Minibinder variants against the type 1 fimbrial protein

The target is the type 1 fimbrial protein from Enterobacterales.

Target sequence: MFKKTIFISALTAVAFTTSVYANQGSGKVNFKGTVINAACGIDPDSVEQTIDFGQLSMSHLNAGNTSDPVSFNIKLVNCDTAQATGVQIAFAGATTADTEQLGTTGVTNTAIKVSNQDGSLVAFDGTENKVQTLIDGNNTLHFSSWVEAATDGATPAQPKIVAEGQFTAVANFNLTYP

Starting binder sequence: SLSDEAKQFLRKNKAKLEELKQGKEEGKDFVFPEKAKLFYDKSIDEFVKENPDLSDEIREFLEELKEIIDEIHEASQ

Backbone model:
Amino acid sequence: MFKKTIFISALTAVAFTTSVYANQGSGKVNFKGTVINAACGIDPDSVEQTIDFGQLSMSHLNAGNTSDPVSFNIKLVNCDTAQATGVQIAFAGATTADTEQLGTTGVTNTAIKVSNQDGSLVAFDGTENKVQTLIDGNNTLHFSSWVEAATDGATPAQPKIVAEGQFTAVANFNLTYP
Amino acid sequence: SLSDEAKQFLRKNKAKLEELKQGKEEGKDFVFPEKAKLFYDKSIDEFVKENPDLSDEIREFLEELKEIIDEIHEASQ
Repeated sequence: MFKKTIFISALTAVAFTTSVYANQGSGKVNFKGTVINAACGIDPDSVEQTIDFGQLSMSHLNAGNTSDPVSFNIKLVNCDTAQATGVQIAFAGATTADTEQLGTTGVTNTAIKVSNQDGSLVAFDGTENKVQTLIDGNNTLHFSSWVEAATDGATPAQPKIVAEGQFTAVANFNLTYP
Repeated sequence: SLSDEAKQFLRKNKAKLEELKQGKEEGKDFVFPEKAKLFYDKSIDEFVKENPDLSDEIREFLEELKEIIDEIHEASQ
């Protein structure tokens, strides 16, 4: 009859003594991820990116010039060429009348262009790019982006007057494995 | 609770809706091309199908995004 009472008292004493150490800093590490049914994973930094063009000269843009290009990449990881031998990207967003000009918010009358590594322009109309051949392991889709004066829908299209201010733009992308 | 992928989808589409609403208020002549509209319609429909327990608030937000995209697309025709 006394074994149960002694055991309970011993467990209680051990539990209290093991929690004595002072905390000199503590934190939490969260682990997360997503498993997808695709030939490649997407590097986490490539899933959502922000491209900052910095401060742009209004007079430079109004002279018919573009901003300096800013490169960005979409990094595909652990590609398995037994699943697919190629990949296509499609970009979509709100455009000017030119589907190769991604429209911007604000009063600046600017637009964003993106080129592929081969110099061809991206259309933001959801059209799939040409197939890029995959190798096993890592593959990178390379892009250059820049800012220019937005054009109107006239025939021929005319550049708008660029005004100072802040601008933003959003485009989404999808990958297809043909 | 929603997965991290689902939360990311909602965050991206919230940013898109805010962008489009701001553009309308500013009188922007945004074009939303047909293939881009189909891209968003398909993505939203697939998300709703994969998440049958979405709140009415989230469903209304996604429907509002589809409506504004359609309005901008039709205005450019």

All structures and binding outcomes described here are computed predictions, not measurements.

1. The first round applies p.Asp29Glu + p.Tyr40Asn to the starting binder, the initial reference, and the modelled interface deteriorates sharply. In the reference, Asp29 forms a salt bridge with target Lys160, while Tyr40 in helix 2 rests against target Ala92 and Asn172 and hydrogen-bonds to the latter. The variant cannot be placed reliably. Losing the aromatic ring may be costly, but neither replacement is tested alone.

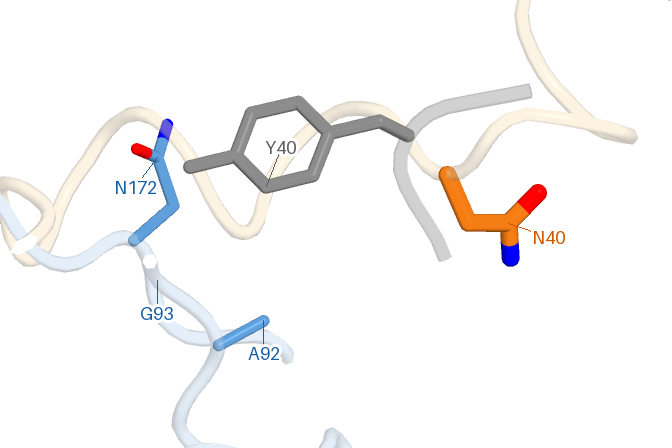
p.Tyr40Asn overlaid on the reference pose, with the old side chain gray, the new one orange, and target Ala92, Gly93 and Asn172 blue. Only one of the repeated predictions is pictured each time, with dashes for its possible hydrogen bonds; only those that persist from model to model count as bonds in the text.

2. p.Ala36Gln gives a large predicted loss. Binder Ala36, in helix 2, lies against target Asp125, and their backbones share a hydrogen bond. With glutamine, the binder's position becomes uncertain, suggesting that this close approach leaves little room for a longer side chain.

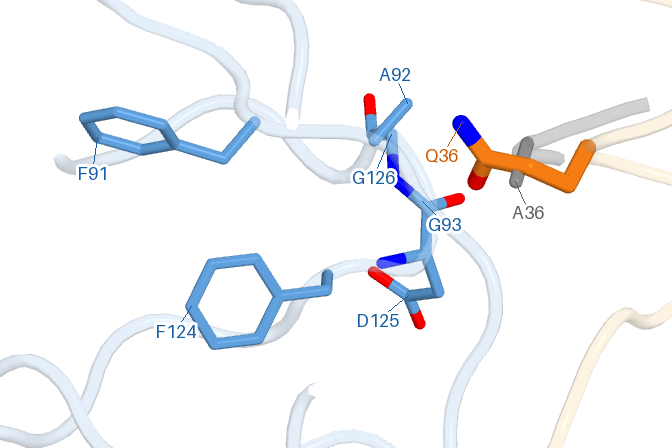
p.Ala36Gln overlaid on the reference pose, near target Ala92, Phe124 and Asp125.

3. p.Lys28Arg is strongly disfavored by the calculation. From the binder's loop, Lys28 hydrogen-bonds to the backbone of target Thr104 and Gly106. Arginine keeps the charge yet yields no dependable complex, so the shape of lysine's compact amino tip may matter.

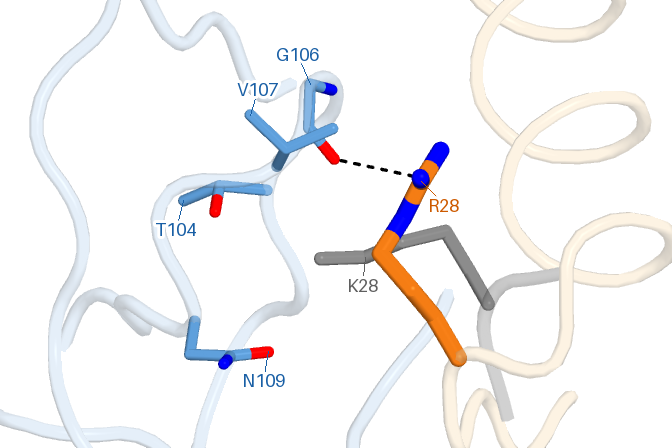
p.Lys28Arg beside target Thr104, Gly106 and Asn109.

4. With p.Asp4Gln + p.Phe30His, the modelled interface deteriorates severely. In the reference, Asp4 touches target Lys32, and Phe30 nestles against target Ala94, Gly103, Thr104 and Thr105. The variant's contacts are unresolved. A polar imidazole may suit that patch poorly, although the two effects cannot be separated.

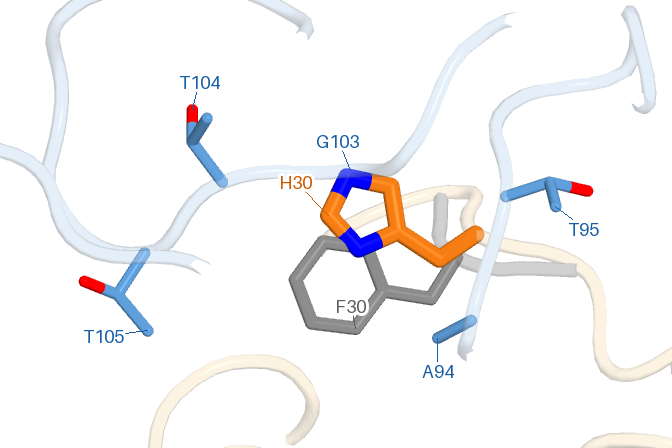
p.Phe30His near target Ala94, Gly103, Thr104 and Thr105.

5. A large predicted loss follows p.Asp4Tyr. Tyrosine still touches target Lys32, but binder Lys12 and Tyr40 lose their hydrogen bonds to the target's Val47 backbone and Asn172, respectively, and binder Pro33 leaves target Thr95. Removing a negative charge beside a lysine may contribute.

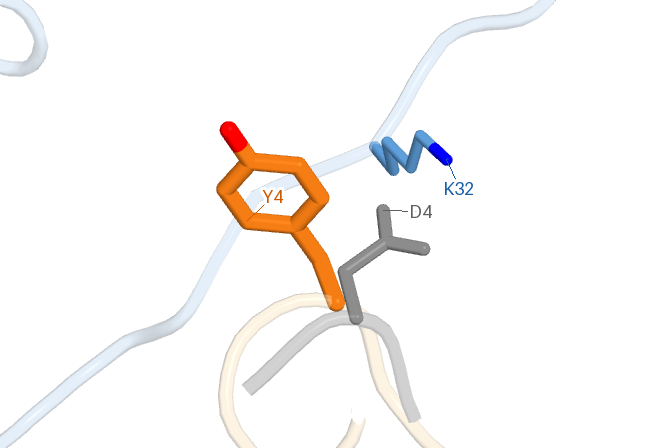
p.Asp4Tyr beside target Lys32.

6. With p.Asn13Met + p.Leu17Tyr, the modelled interface improves, and this variant becomes the reference. Neither helix 1 position previously had a persistent target contact; Met13 now grazes target Asn172, while Tyr17 still has none. Binder Phe39 gains contact with target Ala90, and binder Ser43 hydrogen-bonds to target Asn174. Binder Lys12 loses its bond to target Val47, and binder Glu19 leaves target Ala169. The benefit may be indirect, through how the helices settle.

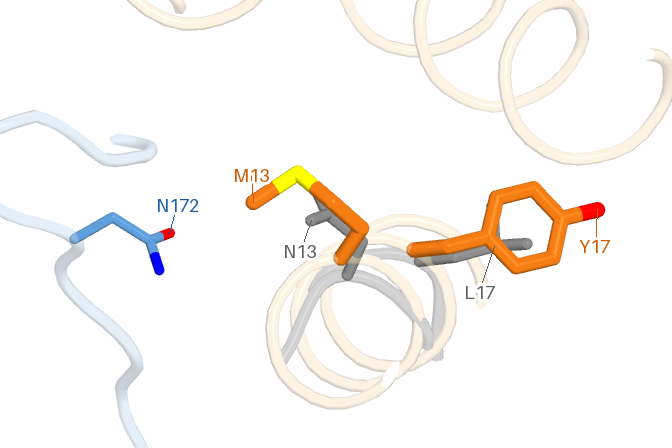
p.Asn13Met + p.Leu17Tyr with target Asn172.

7. p.Phe32Tyr + p.Phe39Trp is heavily disfavored by the calculation. The reference's Phe32 covers target Gly93 and Ala94, and its Phe39 sits among target Ala90, Ala92, Gly126 and Asn172 through Asn174. No reliable arrangement emerges for the variant. Either the added hydroxyl or the larger indole could disturb a close fit.

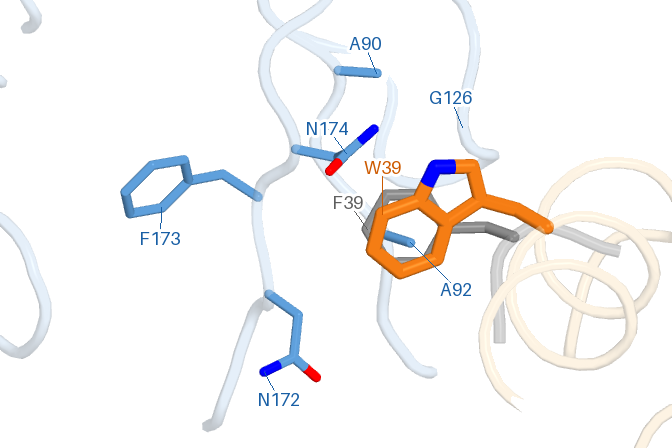
p.Phe39Trp among target Ala90, Ala92, Asn172 and Asn174.

8. For p.Glu19Gln + p.Ala36Met, the predicted loss is large. Binder Glu19 contacts target Thr105 and Val170, hydrogen-bonding to the latter's backbone, while binder Ala36 adjoins target Asp125. The variant has no trustworthy placement. Crowding at position 36 would agree with round 2, though Gln19 may also contribute.

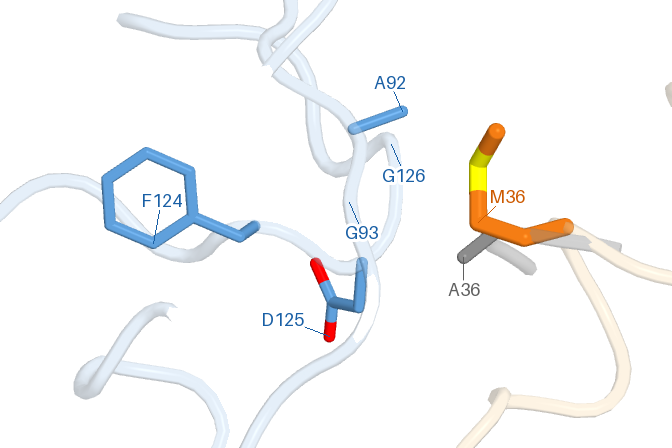
p.Ala36Met near target Phe124, Asp125 and Gly126.

9. p.Lys12Thr is disfavored by the calculation. Both side chains only brush target Asn172. Binder Asp4 gains a salt bridge to target Lys32, and binder Glu5 a hydrogen bond to target Thr34, so the contacts do not explain the result. Beta-branched threonine may fit helix 1 poorly.

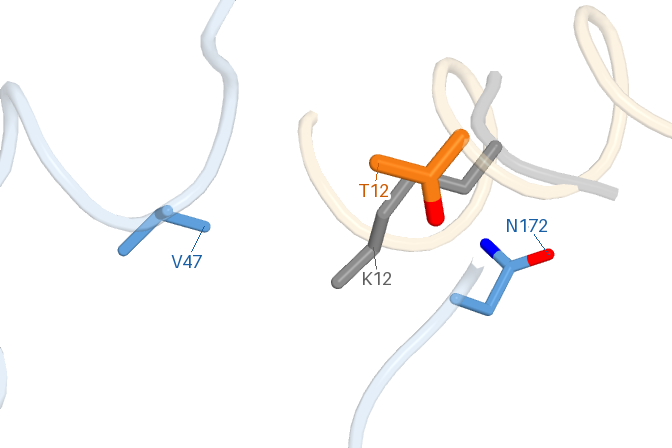
p.Lys12Thr with target Val47 and Asn172.

10. Under p.Val31Phe + p.Ser43Thr, the modelled interface deteriorates. Binder Phe31 keeps valine's backbone hydrogen bond to target Thr95 and contact with Thr96, and also reaches target Ala97. Binder Thr43 preserves serine's bond to target Asn174, and binder Lys35 newly meets target Asp125. These contacts leave the loss unexplained.

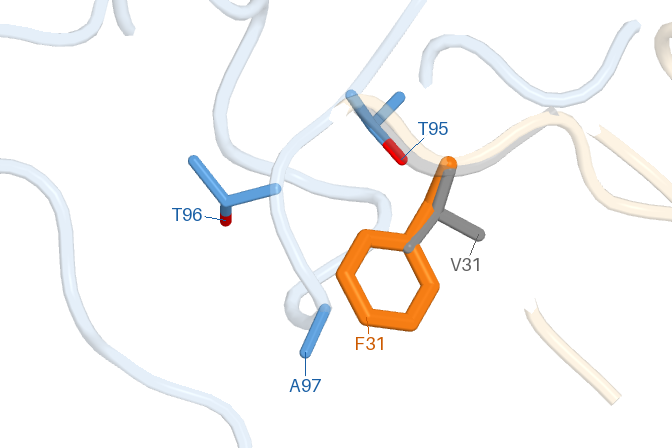
p.Val31Phe alongside target Thr95, Thr96 and Ala97.

11. p.Glu5His leaves the prediction essentially unchanged and is not carried forward. Histidine leans on target Thr34 as glutamate does, suggesting that this early helix 1 position does not need a negative charge.

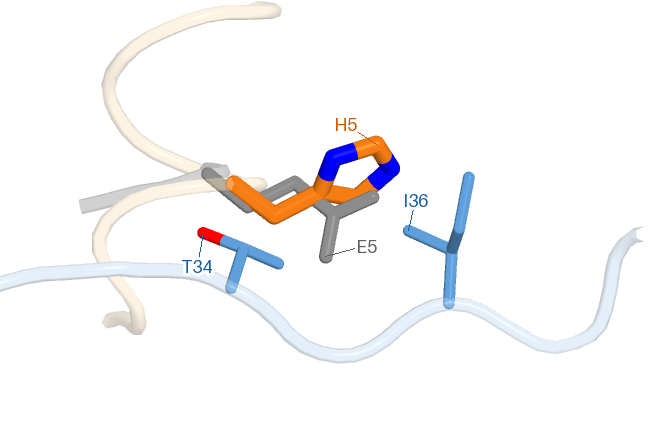
p.Glu5His near target Thr34 and Ile36.

12. p.Lys28His brings a steep predicted loss. Histidine retains the hydrogen bonds to the backbone of target Thr104 and Gly106 and adds contact with Thr105, so no missing contact accounts for it. Together with round 3, this suggests that lysine's combination of reach, charge and tip shape matters.

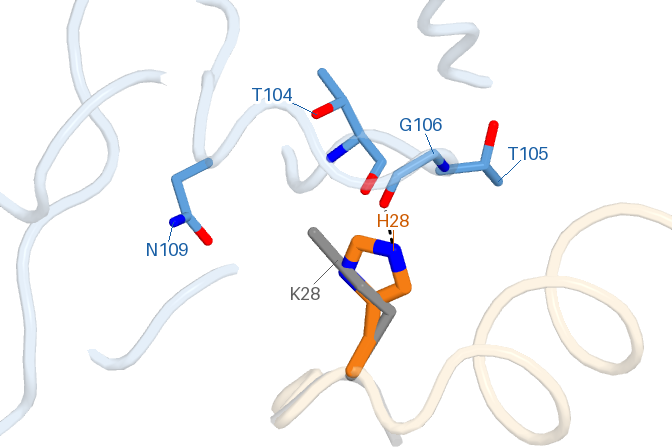
p.Lys28His beside target Thr104, Thr105 and Gly106.

13. p.Lys12Ala brings a predicted gain and enters the reference. Alanine, like lysine, only skims target Asn172. The binder's Asp4 salt bridge and Glu5 hydrogen bond from round 9 reappear, and binder Gln8 meets target Val47. Since threonine gains those same two bonds yet fares worse, alanine's strong preference for helices is a plausible explanation.

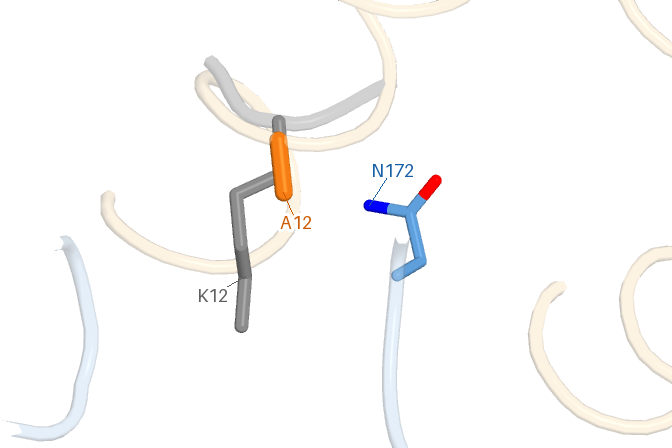
p.Lys12Ala with target Asn172.

14. With p.Phe30Leu + p.Pro33Val, the modelled interface deteriorates greatly. Binder Leu30 still touches target Ala94 and Gly103 but no longer reaches Thr104 or Thr105. Binder Val33 keeps target Asp125 and adds Thr99. Elsewhere, some contacts form, while binder Glu5 loses its bond to target Thr34. Reduced coverage at position 30 is a possible cause, as is losing proline's rigidity in the loop.

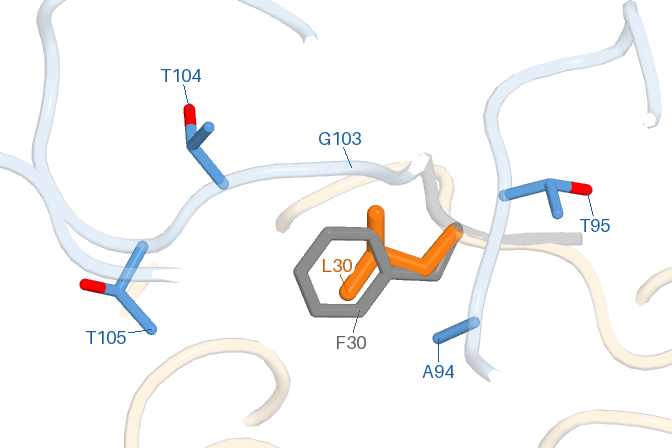
p.Phe30Leu near target Ala94, Gly103, Thr104 and Thr105.

15. p.Asp4Leu + p.Phe30Met is strongly disfavored by the calculation. Leucine cannot form Asp4's salt bridge with target Lys32, and flexible methionine lacks the flat ring that spans target Ala94 and Gly103 through Thr105. The binding mode becomes uncertain, and either replacement could be responsible.

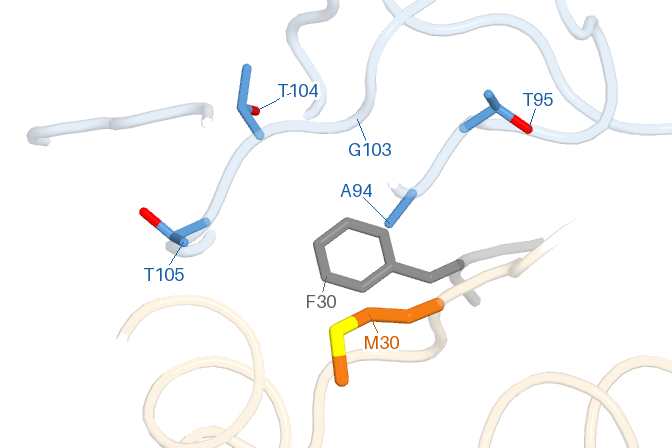
p.Phe30Met with target Ala94 and Gly103 through Thr105.

16. p.Lys16Met + p.Gln22Leu is favored by the calculation, and both replacements join the reference. Binder Met16 stays against target Val170 without lysine's hydrogen bond to that backbone, and binder Leu22 keeps glutamine's contact with target Thr105. The backbone of binder Ala12 now bonds to target Asn172, while binder Glu19 trades its bond to target Val170 for bonds to Thr105. Nonpolar side chains may better suit the methyl groups of valine and threonine, though neither replacement can be credited alone.

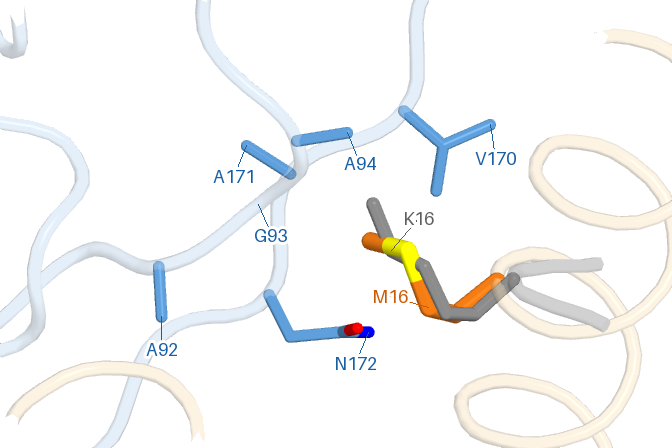
p.Lys16Met near target Val170, Ala171 and Asn172.

17. After p.Glu19Ala, the modelled interface is about as good as before, and the reference keeps glutamate. Alanine gives up hydrogen bonds to target Thr105 and Thr168 and retains only the contact with target Val170, which binder Ala15 now also touches. Those bonds apparently add little, perhaps because they barely repay the cost of stripping water from a carboxylate.

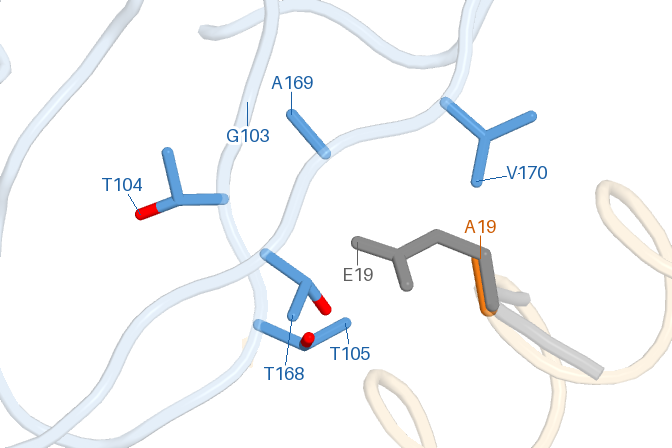
p.Glu19Ala among target Thr105, Thr168, Ala169 and Val170.

18. p.Leu20Phe + p.Lys28Ser produces a large predicted loss. Binder Phe20 meets target Ala94 more fully than leucine does, but binder Ser28 scarcely reaches target Thr104 and loses the backbone bonds there and at Gly106. Binder Met16 and Glu19 gain contacts, while Ala12 loses its bond to target Asn172. Rounds 3 and 12 make the removal of Lys28 the likelier cause.

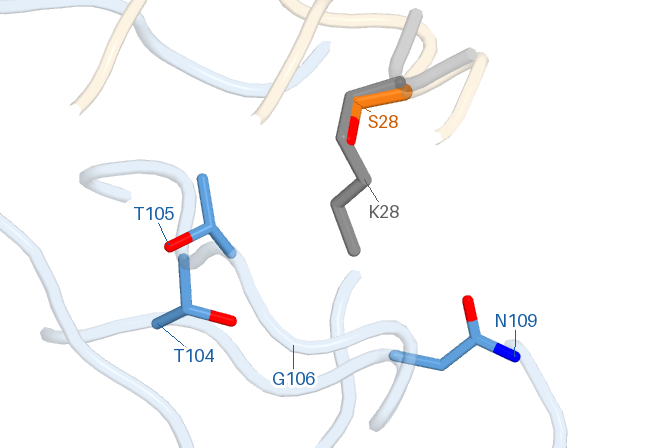
p.Lys28Ser beside target Thr104, Thr105 and Gly106.

The best design is the reference from round 16, carrying p.Lys12Ala + p.Asn13Met + p.Lys16Met + p.Leu17Tyr + p.Gln22Leu. It shows a large predicted gain over the start, and its interface is modelled with confidence.

Final binder sequence: SLSDEAKQFLRAMKAMYEELKLGKEEGKDFVFPEKAKLFYDKSIDEFVKENPDLSDEIREFLEELKEIIDEIHEASQ

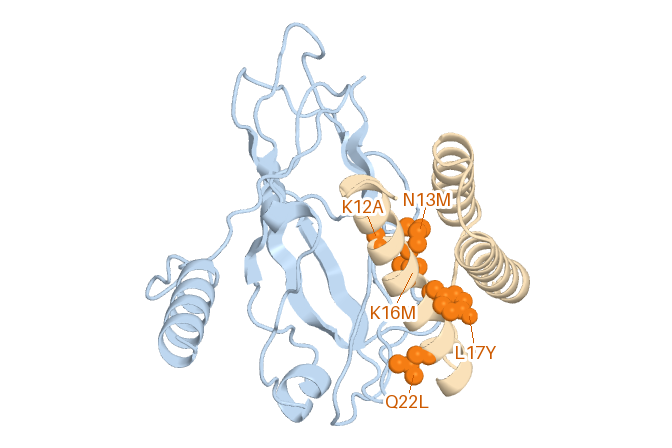
The final complex, with the target pale blue, the binder pale orange and side chains that differ from the start as orange spheres.

The predictions favor a binder that preserves its loop and helix 2 contacts. In the loop, this means lysine at 28 for the backbone of target Thr104 and Gly106, phenylalanine at 30 over target Ala94 and Gly103 through Thr105, and a backbone bond from position 31 to target Thr95. In helix 2, it means a small alanine at 36 against target Asp125, with aromatic Phe39 and Tyr40 around target Ala92 and Asn172. The evidence is most direct for binder positions 28 and 36, since 30, 31, 39 and 40 change only in paired replacements.

The predicted gains come from the binder's helix 1: alanine at 12, Met13 together with Tyr17, and nonpolar Met16 together with Leu22, facing target Val170 and Thr105. Aspartate at 4 is worth keeping beside target Lys32, whereas the binder's glutamates at 5 and 19 appear dispensable. The calculations argue against replacing Lys28, enlarging Ala36, putting threonine at 12 or tyrosine at 4, and exchanging the interface aromatics, even for similar residues.